# Editing a nanobody against a Streptomycetaceae NTP pyrophosphohydrolase

The starting design was a 124-residue nanobody that found no reliable modelled position on its target, an NTP pyrophosphohydrolase from Streptomycetaceae. Every structure and binding outcome described here was computed rather than measured.

Target sequence: MPGFRDGETWTVGAVILDGQGRAFAQRRGPHRKLFPDCWDIVGGHVEPGESLLEALVREVAEETGWRARRVRRLLGVSTWTGGDGVTRQEADYLVEVDGDLTAPALEWPEHTAYAWFGPDDLPLLKENRQPGEYLIHDLIARALHSAPPV

Starting design: EVQLLESGGGEVQPGGSLRLSCAASGFAVSTSNMSWYRQAPGKQREWVSTINDLGDTYYAESVKGRFTISRDNAKNTLYLQMSSLRAEDTAVYYCATEHPDGVLVEELGKFLYWGQGTLVTVKP

Co-folded model of the target and the binder:
Amino acid sequence: MPGFRDGETWTVGAVILDGQGRAFAQRRGPHRKLFPDCWDIVGGHVEPGESLLEALVREVAEETGWRARRVRRLLGVSTWTGGDGVTRQEADYLVEVDGDLTAPALEWPEHTAYAWFGPDDLPLLKENRQPGEYLIHDLIARALHSAPPV
Amino acid sequence: EVQLLESGGGEVQPGGSLRLSCAASGFAVSTSNMSWYRQAPGKQREWVSTINDLGDTYYAESVKGRFTISRDNAKNTLYLQMSSLRAEDTAVYYCATEHPDGVLVEELGKFLYWGQGTLVTVKP
């Protein structure tokens, strides 16, 4: 299994499509230290002993109750530093899921809302974010532009 | 059958350059996520760089600005151009494919392929 350099902190993200040109996002609770009250994709930190893809599958299940079915493509690898001073490497994937798309099992109160974002909704992904913090907007925009036919 | 064959390793002085090659067969590099990894003696294998099927490139912070990943789709070959080499870059370098696009999650382990590696030694 591919590994990471010792001391590196990794995160993964899943952009999930509904098959009708829209992508899933969930609203981070306003109490969160990182990106409070912002739209976010499914994802989280890679745990010791996990591969990126193992973490991806776990996070989809934990955050939505859905099951990752198919990994369509790698959308990007990027670096970001949180308010805690920790620099993170993040791999983000386009993912198909099984489950009831109308009933995600959100991890309240860590995520307080969800919505499906089409192309006209993309500007909303920038709410409460500063310039340079638009990774989620850019990932969803890319996913909607390059999504393969279902 | 997927096969990956690395070449281009060798000994180099600090500050030197090398180009690694990875000849692929059994799939098209143009439609895959292709990566370089490295493993120093006694260390865990670590990610170095990735090029995705759209041609976007990504690098570990430890190599950013010094290494360049690329591919030649006509030759079905992945490259890693390494410059400004340092002693800490000494490792066996592996190319890998993570998976074809659209793979089912239960089949992910069936599509992770590695080359045999090529040794890069940067002398102090």
């Amino acid at each position: 299994m591919p590994g990471f350099r010792d001391g590196e902190t990794w995160t993964v993200g899943a952009v999930i499509l509904d098959g009708q040109g829209r992508a899933f996002a969930q609203r981070r609770g306003p109490h969160r230290k990182l990106f409070p009250d912002c739209w976010d994709i499914v994802g989280g930190h890679v745990e010791p002993g996990e591969s990126l893809l193992e973490a991806l599958v776990r996070e989809v299940a934990e955050e939505t109750g859905w099951r990752a079915r198919r990994v369509r493509r790698l959308l990007g690898v990027s670096t970001w530093t949180g308010g805690d001073g920790v620099t993170r490497q993040e791999a983000d994937y386009l993912v198909e899921v099984d489950g009831d798309l109308t009933a995600p099992a959100l991890e309240w109160p860590e995520h307080t809302a969800y919505a499906w974002f089409g192309p006209d909704d993309l500007p909303l992904l920038k709410e409460n974010r500063q310039p340079g913090e638009y990774l989620i907007h850019d990932l969803i925009a890319r996913a909607l532009h390059s999504a393969p036919p279902v | 059958e997927v096969q990956l064959l690395e070449s281009g390793g060798g000994e180099v002085q600090p500050g030197g350059s090398l180009r690694l090659s990875c000849a692929a067969s059994g799939f098209a590099v143009s439609t895959s996520n292709m990566s370089w990894y490295r493993q120093a003696p006694g260390k865990q294998r670590e990610w170095v760089s990735t090029i995705n099927d759209l041609g976007d490139t990504y690098y570990a912070e430890s190599v950013k600005g010094r290494f360049t990943i690329s591919r030649d789709n006509a030759k079905n070959t992945l490259y890693l151009q390494m410059s400004s080499l340092r002693a800490e870059d000494t490792a066996v370098y592996y190319c890998a494919t993570e998976h074809p696009d659209g793979v089912l999650v239960e089949e992910l382990g069936k599509f992770l392929y590695w080359g045999q590696g090529t040794l890069v030694t940067v002398k102090p």

Numbering is sequential along each chain and follows no antibody scheme. Each mutant was made from, and compared with, the best design so far, called the incumbent.

## 1. D53K

This edit reversed the charge of binder Asp53, in CDR2, whose contacts were undefined. Incorporating D53K was predicted to reduce affinity, and it was dropped. The mutant could not be placed reliably either, so no contact explained the loss.

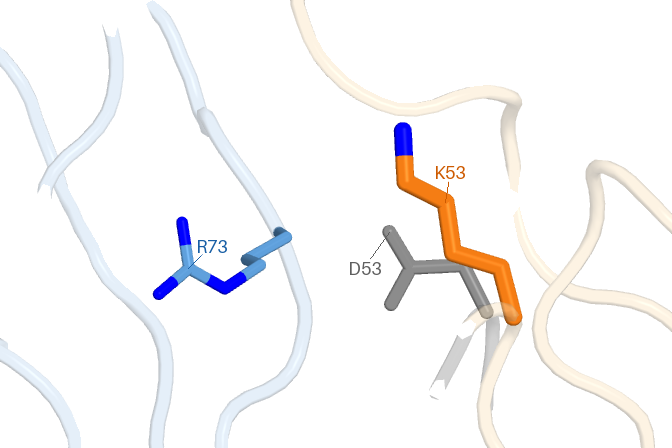
D53K is shown with target Arg73, with the old side chain in gray, the new one in orange and the target in blue. These views use one predicted model apiece and draw its polar contacts as dashes; the text counts only contacts that most of the models share.

## 2. D56Y

Binder Asp56, another CDR2 residue without defined contacts, became tyrosine. With D56Y, the modelled binder held the target more firmly, and this mutant became the incumbent. Tyr56 had no consistent target partner, leaving the gain unexplained.

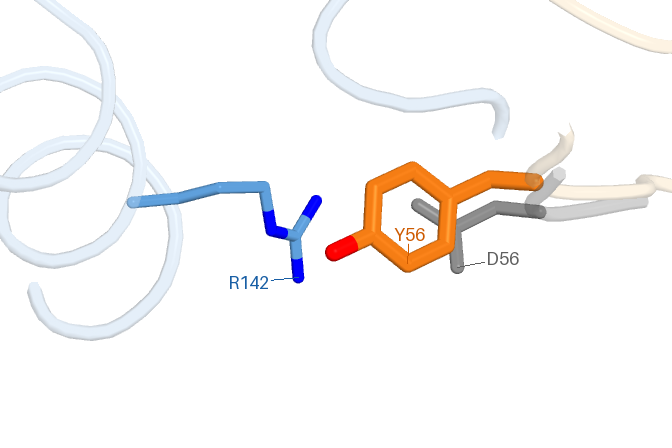
D56Y is shown with target Arg142.

## 3. H99N

Binder His99, in CDR3, rested against target Val71 and became asparagine. The prediction put H99N far ahead of the incumbent, and it was carried forward with D56Y.

Asn99 only grazed target Met1 and Leu53, but binder framework residue Trp47 now lay against target Met1 and Pro2. The smaller side chain may have let the framework settle against the target's N-terminus.

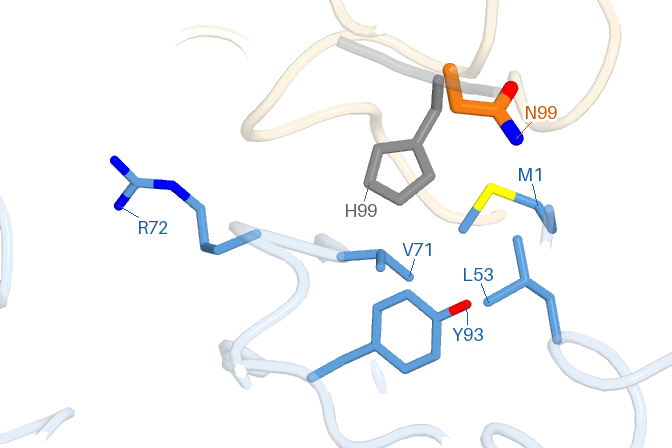
H99N is shown with target Met1, Leu53 and Val71.

## 4. Y58F

This edit removed the hydroxyl of binder Tyr58, in CDR2, which lay along target Leu74, Leu75 and Gly76 and hydrogen-bonded to the Leu74 backbone. As far as predicted binding went, Y58F was strongly detrimental, and the incumbent stayed.

Phe58 kept the packing and reached target Val77, but the hydrogen bond disappeared, as did one from binder Glu61 to target Thr79. The hydroxyl may have helped seat this particular design.

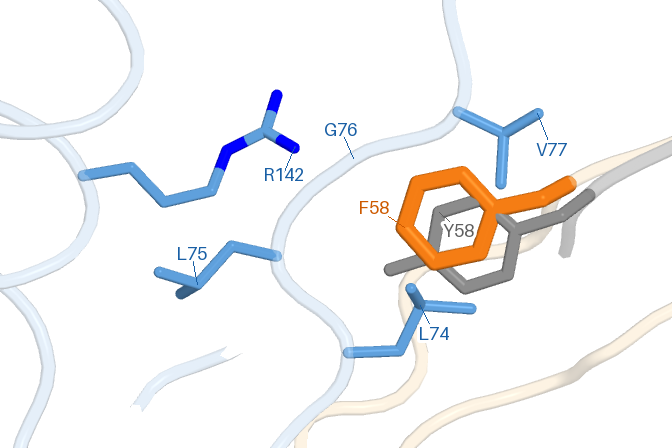
Y58F is shown with target Leu74 through Val77.

## 5. E98V

Binder Glu98, in CDR3, touched target Met1 and hydrogen-bonded to its backbone before becoming valine. Computed affinity following E98V turned out far lower, and the edit was discarded. The binder no longer had a dependable placement, perhaps because valine's side chain could not supply that polar anchor.

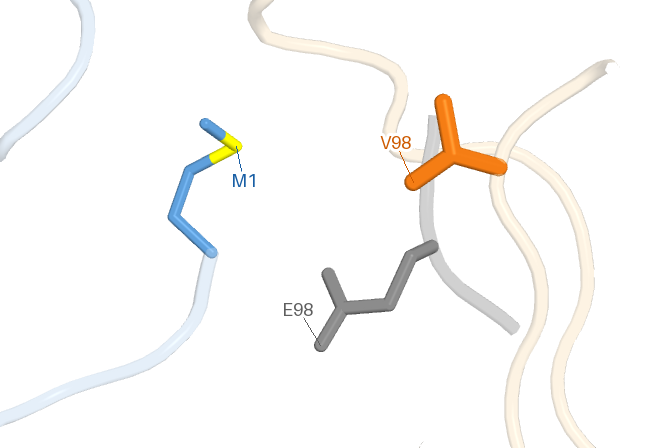
E98V is shown with target Met1.

## 6. D53S

Binder Asp53, by now salt-bridged to target Arg73, became serine. Incorporating D53S was predicted to reduce affinity sharply, so aspartate stayed. Ser53 made no lasting contact and the binder shifted. Since lysine had also fared worse, a negative charge probably suited this spot near the target's arginines.

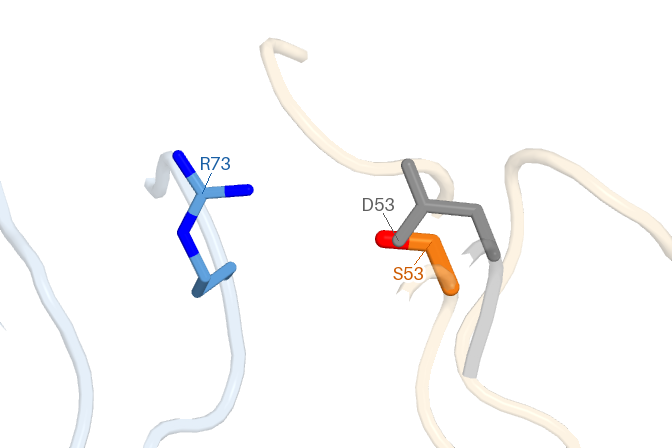
D53S is shown with target Arg73.

## 7. Y58F and L104P

Binder Tyr58, bonded to target Leu74, again became phenylalanine, while CDR3's Leu104, against target Arg70, became proline. With both edits, the modelled binder held the target far less firmly, and neither was kept.

Phe58 again packed without the hydrogen bond, and Pro104 only brushed target Arg69 and Arg70. Y58F alone had already cost heavily, so proline's share was unclear.

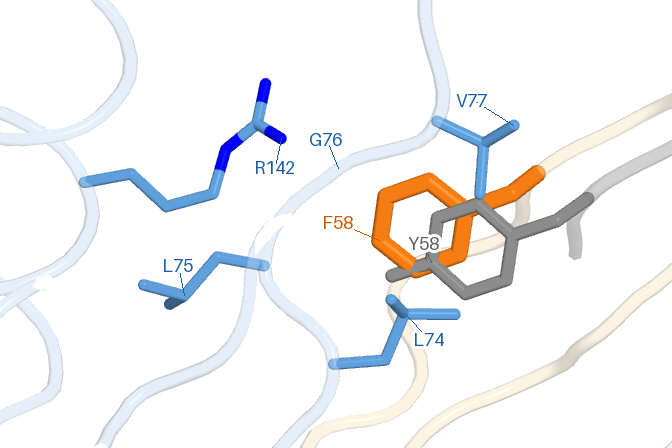
Y58F is shown with target Leu74 through Val77.

## 8. N99H and G109E

Binder Asn99, lightly touching target Met1 and Leu53, reverted to histidine, and CDR3's Gly109, without a regular partner, became glutamate. The pair came out far behind the incumbent in the prediction and was dropped.

His99 returned to target Val71, binder Trp47 left target Met1, and Glu109 found no stable partner. This fitted a preference for asparagine at 99, although G109E may have contributed.

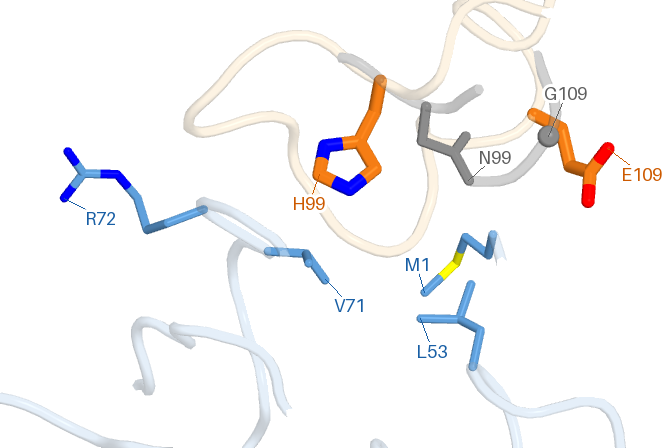
N99H and G109E are shown with target Met1, Leu53, Val71 and Arg72.

## 9. Y58H and L104H

Histidine replaced both binder Tyr58, along target Leu74 through Gly76, and binder Leu104, against target Arg70. For predicted binding, the pair was about neutral, and the incumbent stayed.

The binder shifted, with His58 hydrogen-bonding to the backbone of target Val77 and His104 to target Arg70. These bonds may have offset the lost contacts, but neither edit was isolated.

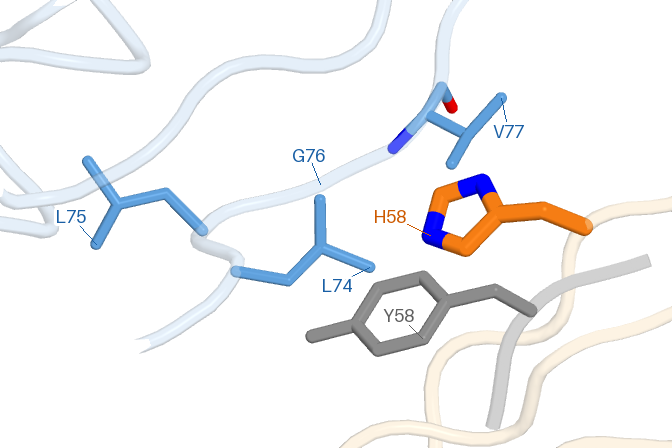
Y58H is shown with target Leu74 through Val77.

## 10. Y58Q

Binder Tyr58, which packed along the target strand at Leu74, became glutamine. Computed affinity following Y58Q turned out far lower, and tyrosine stayed. No convincing placement emerged, suggesting that a flexible polar side chain could not stand in for a flat ring.

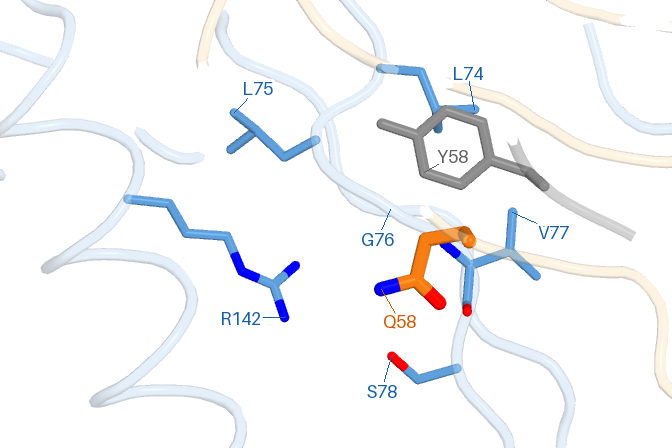
Y58Q is shown with target Leu74 through Ser78.

## 11. E106W

Binder Glu106, in CDR3, skimmed target Arg67 and Arg69 and became tryptophan. Incorporating E106W was predicted to reduce affinity greatly, and it was discarded.

Trp106 leaned on target Arg67, but the binder moved and lost framework contacts with target Met1 and Pro2. Added bulk, or the loss of negative charge beside the arginines, may have been responsible.

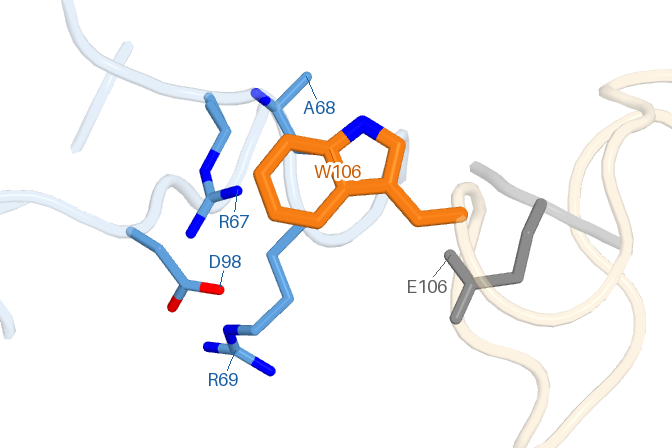
E106W is shown with target Arg67, Ala68 and Arg69.

## 12. Y56D and Y58F

Binder Tyr56, without a consistent contact, reverted to aspartate, while binder Tyr58, bonded to target Leu74, became phenylalanine. With both edits, the modelled binder held the target more firmly and became the incumbent.

Phe58 lay against target Leu74 and Gly76, and Asp56 had no regular partner. Binder Gly102 gained a backbone hydrogen bond with target Arg72, while salt bridges from binder Asp53 to target Arg73 and from binder Asp101 to target Arg72 disappeared. Only position 56 separated this design from mutant 4, so Phe58 apparently fared much better alongside Asp56, though no direct contact showed why.

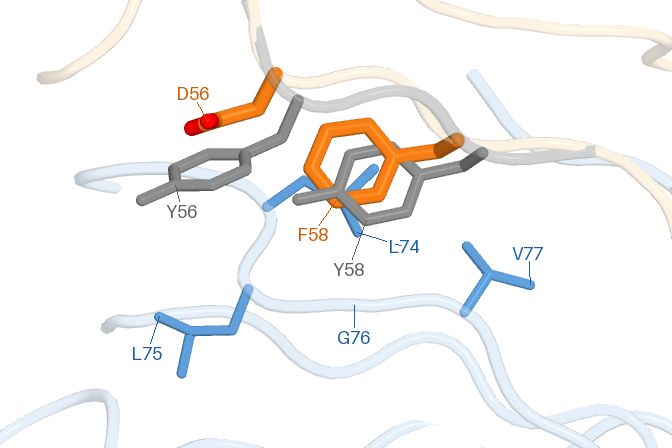
Y58F and Y56D are shown with target Leu74 through Val77.

## 13. G102R and L108V

In CDR3, binder Gly102, whose backbone bonded to target Arg70, Val71 and Arg72, became arginine, and binder Leu108, against target Leu53, became valine. The prediction placed this pair far behind the incumbent, and it was dropped.

The binder shifted, leaving Arg102 only grazing target Arg70, while Val108 touched target Leu53, Glu54 and Val57. Close backbone pairing may have required glycine, although the edits were not separated.

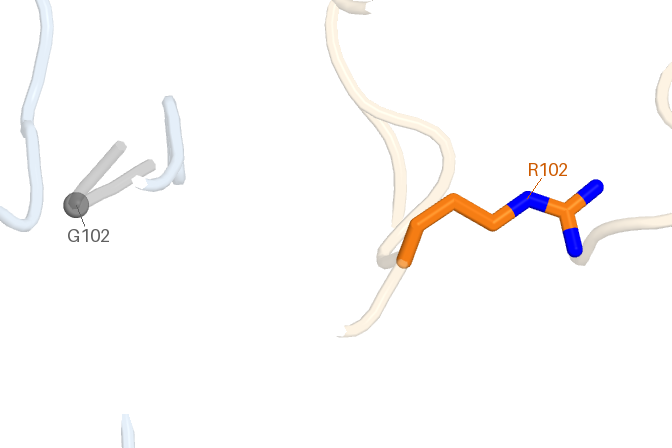
G102R is shown with the old binder laid onto the new pose and no target residue near enough to draw.

## 14. F58M

Binder Phe58, against target Leu74 and Gly76, became methionine. As far as predicted binding went, F58M was detrimental, and phenylalanine stayed. Met58 touched the same residues, so the contacts did not explain the loss; a rigid ring may have fitted the strand better.

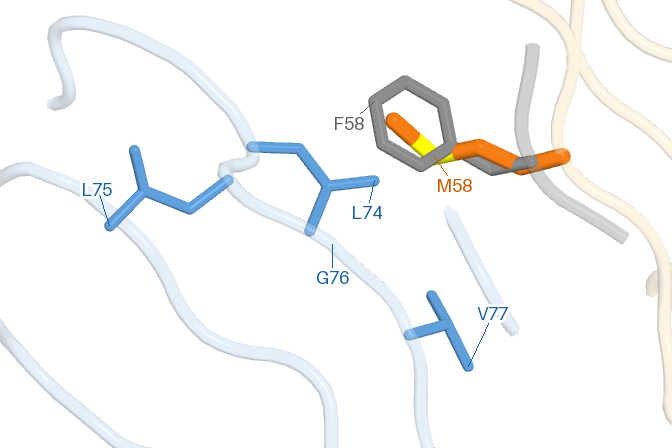
F58M is shown with target Leu74 through Val77.

## 15. E98F

Binder Glu98, still bonded to the backbone of target Met1, became phenylalanine. Computed affinity following E98F turned out far lower, and glutamate stayed.

Phe98 met target Leu53, Val71 and Tyr93, but the binder shifted and its Gly102 lost a backbone bond with target Val71. As with valine, a hydrophobic side chain seemed unable to replace the polar anchor.

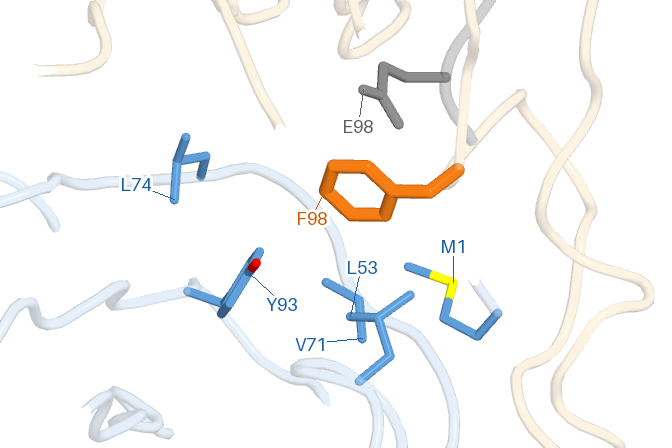
E98F is shown with target Met1, Leu53, Val71 and Tyr93.

## 16. F58Y and G109E

Binder Phe58, against target Leu74 and Gly76, regained its hydroxyl, and binder Gly109, still without a stable partner, became glutamate. Incorporating both was predicted to reduce affinity sharply, and neither was kept. The mutant could not be placed reliably. Both mutants carrying G109E had fared badly, but neither isolated it.

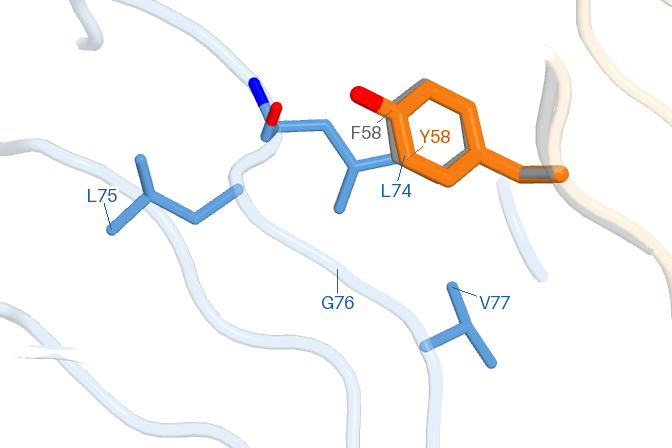
F58Y is shown with target Leu74 through Val77, with the mutant laid onto the earlier design's pose.

## The final design

Mutant 12 was the best overall, with a confidently modelled interface and far better predicted binding than the start. Because position 56 had reverted, it carried only Y58F and H99N.

Final sequence: EVQLLESGGGEVQPGGSLRLSCAASGFAVSTSNMSWYRQAPGKQREWVSTINDLGDTFYAESVKGRFTISRDNAKNTLYLQMSSLRAEDTAVYYCATENPDGVLVEELGKFLYWGQGTLVTVKP

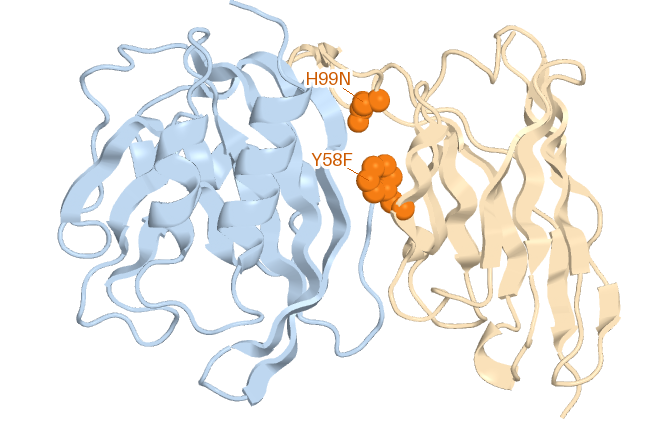
The whole final complex is shown with the target in pale blue, the binder in pale orange and the side chains changed by Y58F and H99N as orange spheres.

## What this target wants from a binder

The predictions favored a CDR3 that paired backbone to backbone with the target strand from Arg69 to Arg72, through binder Gly102, Val103 and Val105. Hydrophobic binder Val105 and Leu108 also covered target Val57 and Leu53, respectively. The framework held the target's N-terminal loop, with binder Tyr37 and Trp47 against target Met1 and Pro2, and binder Glu46 and Lys43 salt-bridged to target Arg5 and Asp6.

At the edited binder positions, the predictions favored glutamate at 98 to bond with target Met1, asparagine over histidine at 99, and a flat ring at 58, best as phenylalanine together with Asp56. Acidic residues were preferred at 53 and 106, although neither made a direct contact in the final interface.

They disfavored hydrophobic replacements at 98, flexible chains at 58 and tryptophan at 106. Replacing Gly102 or Gly109 also looked risky, though that evidence came only from paired edits.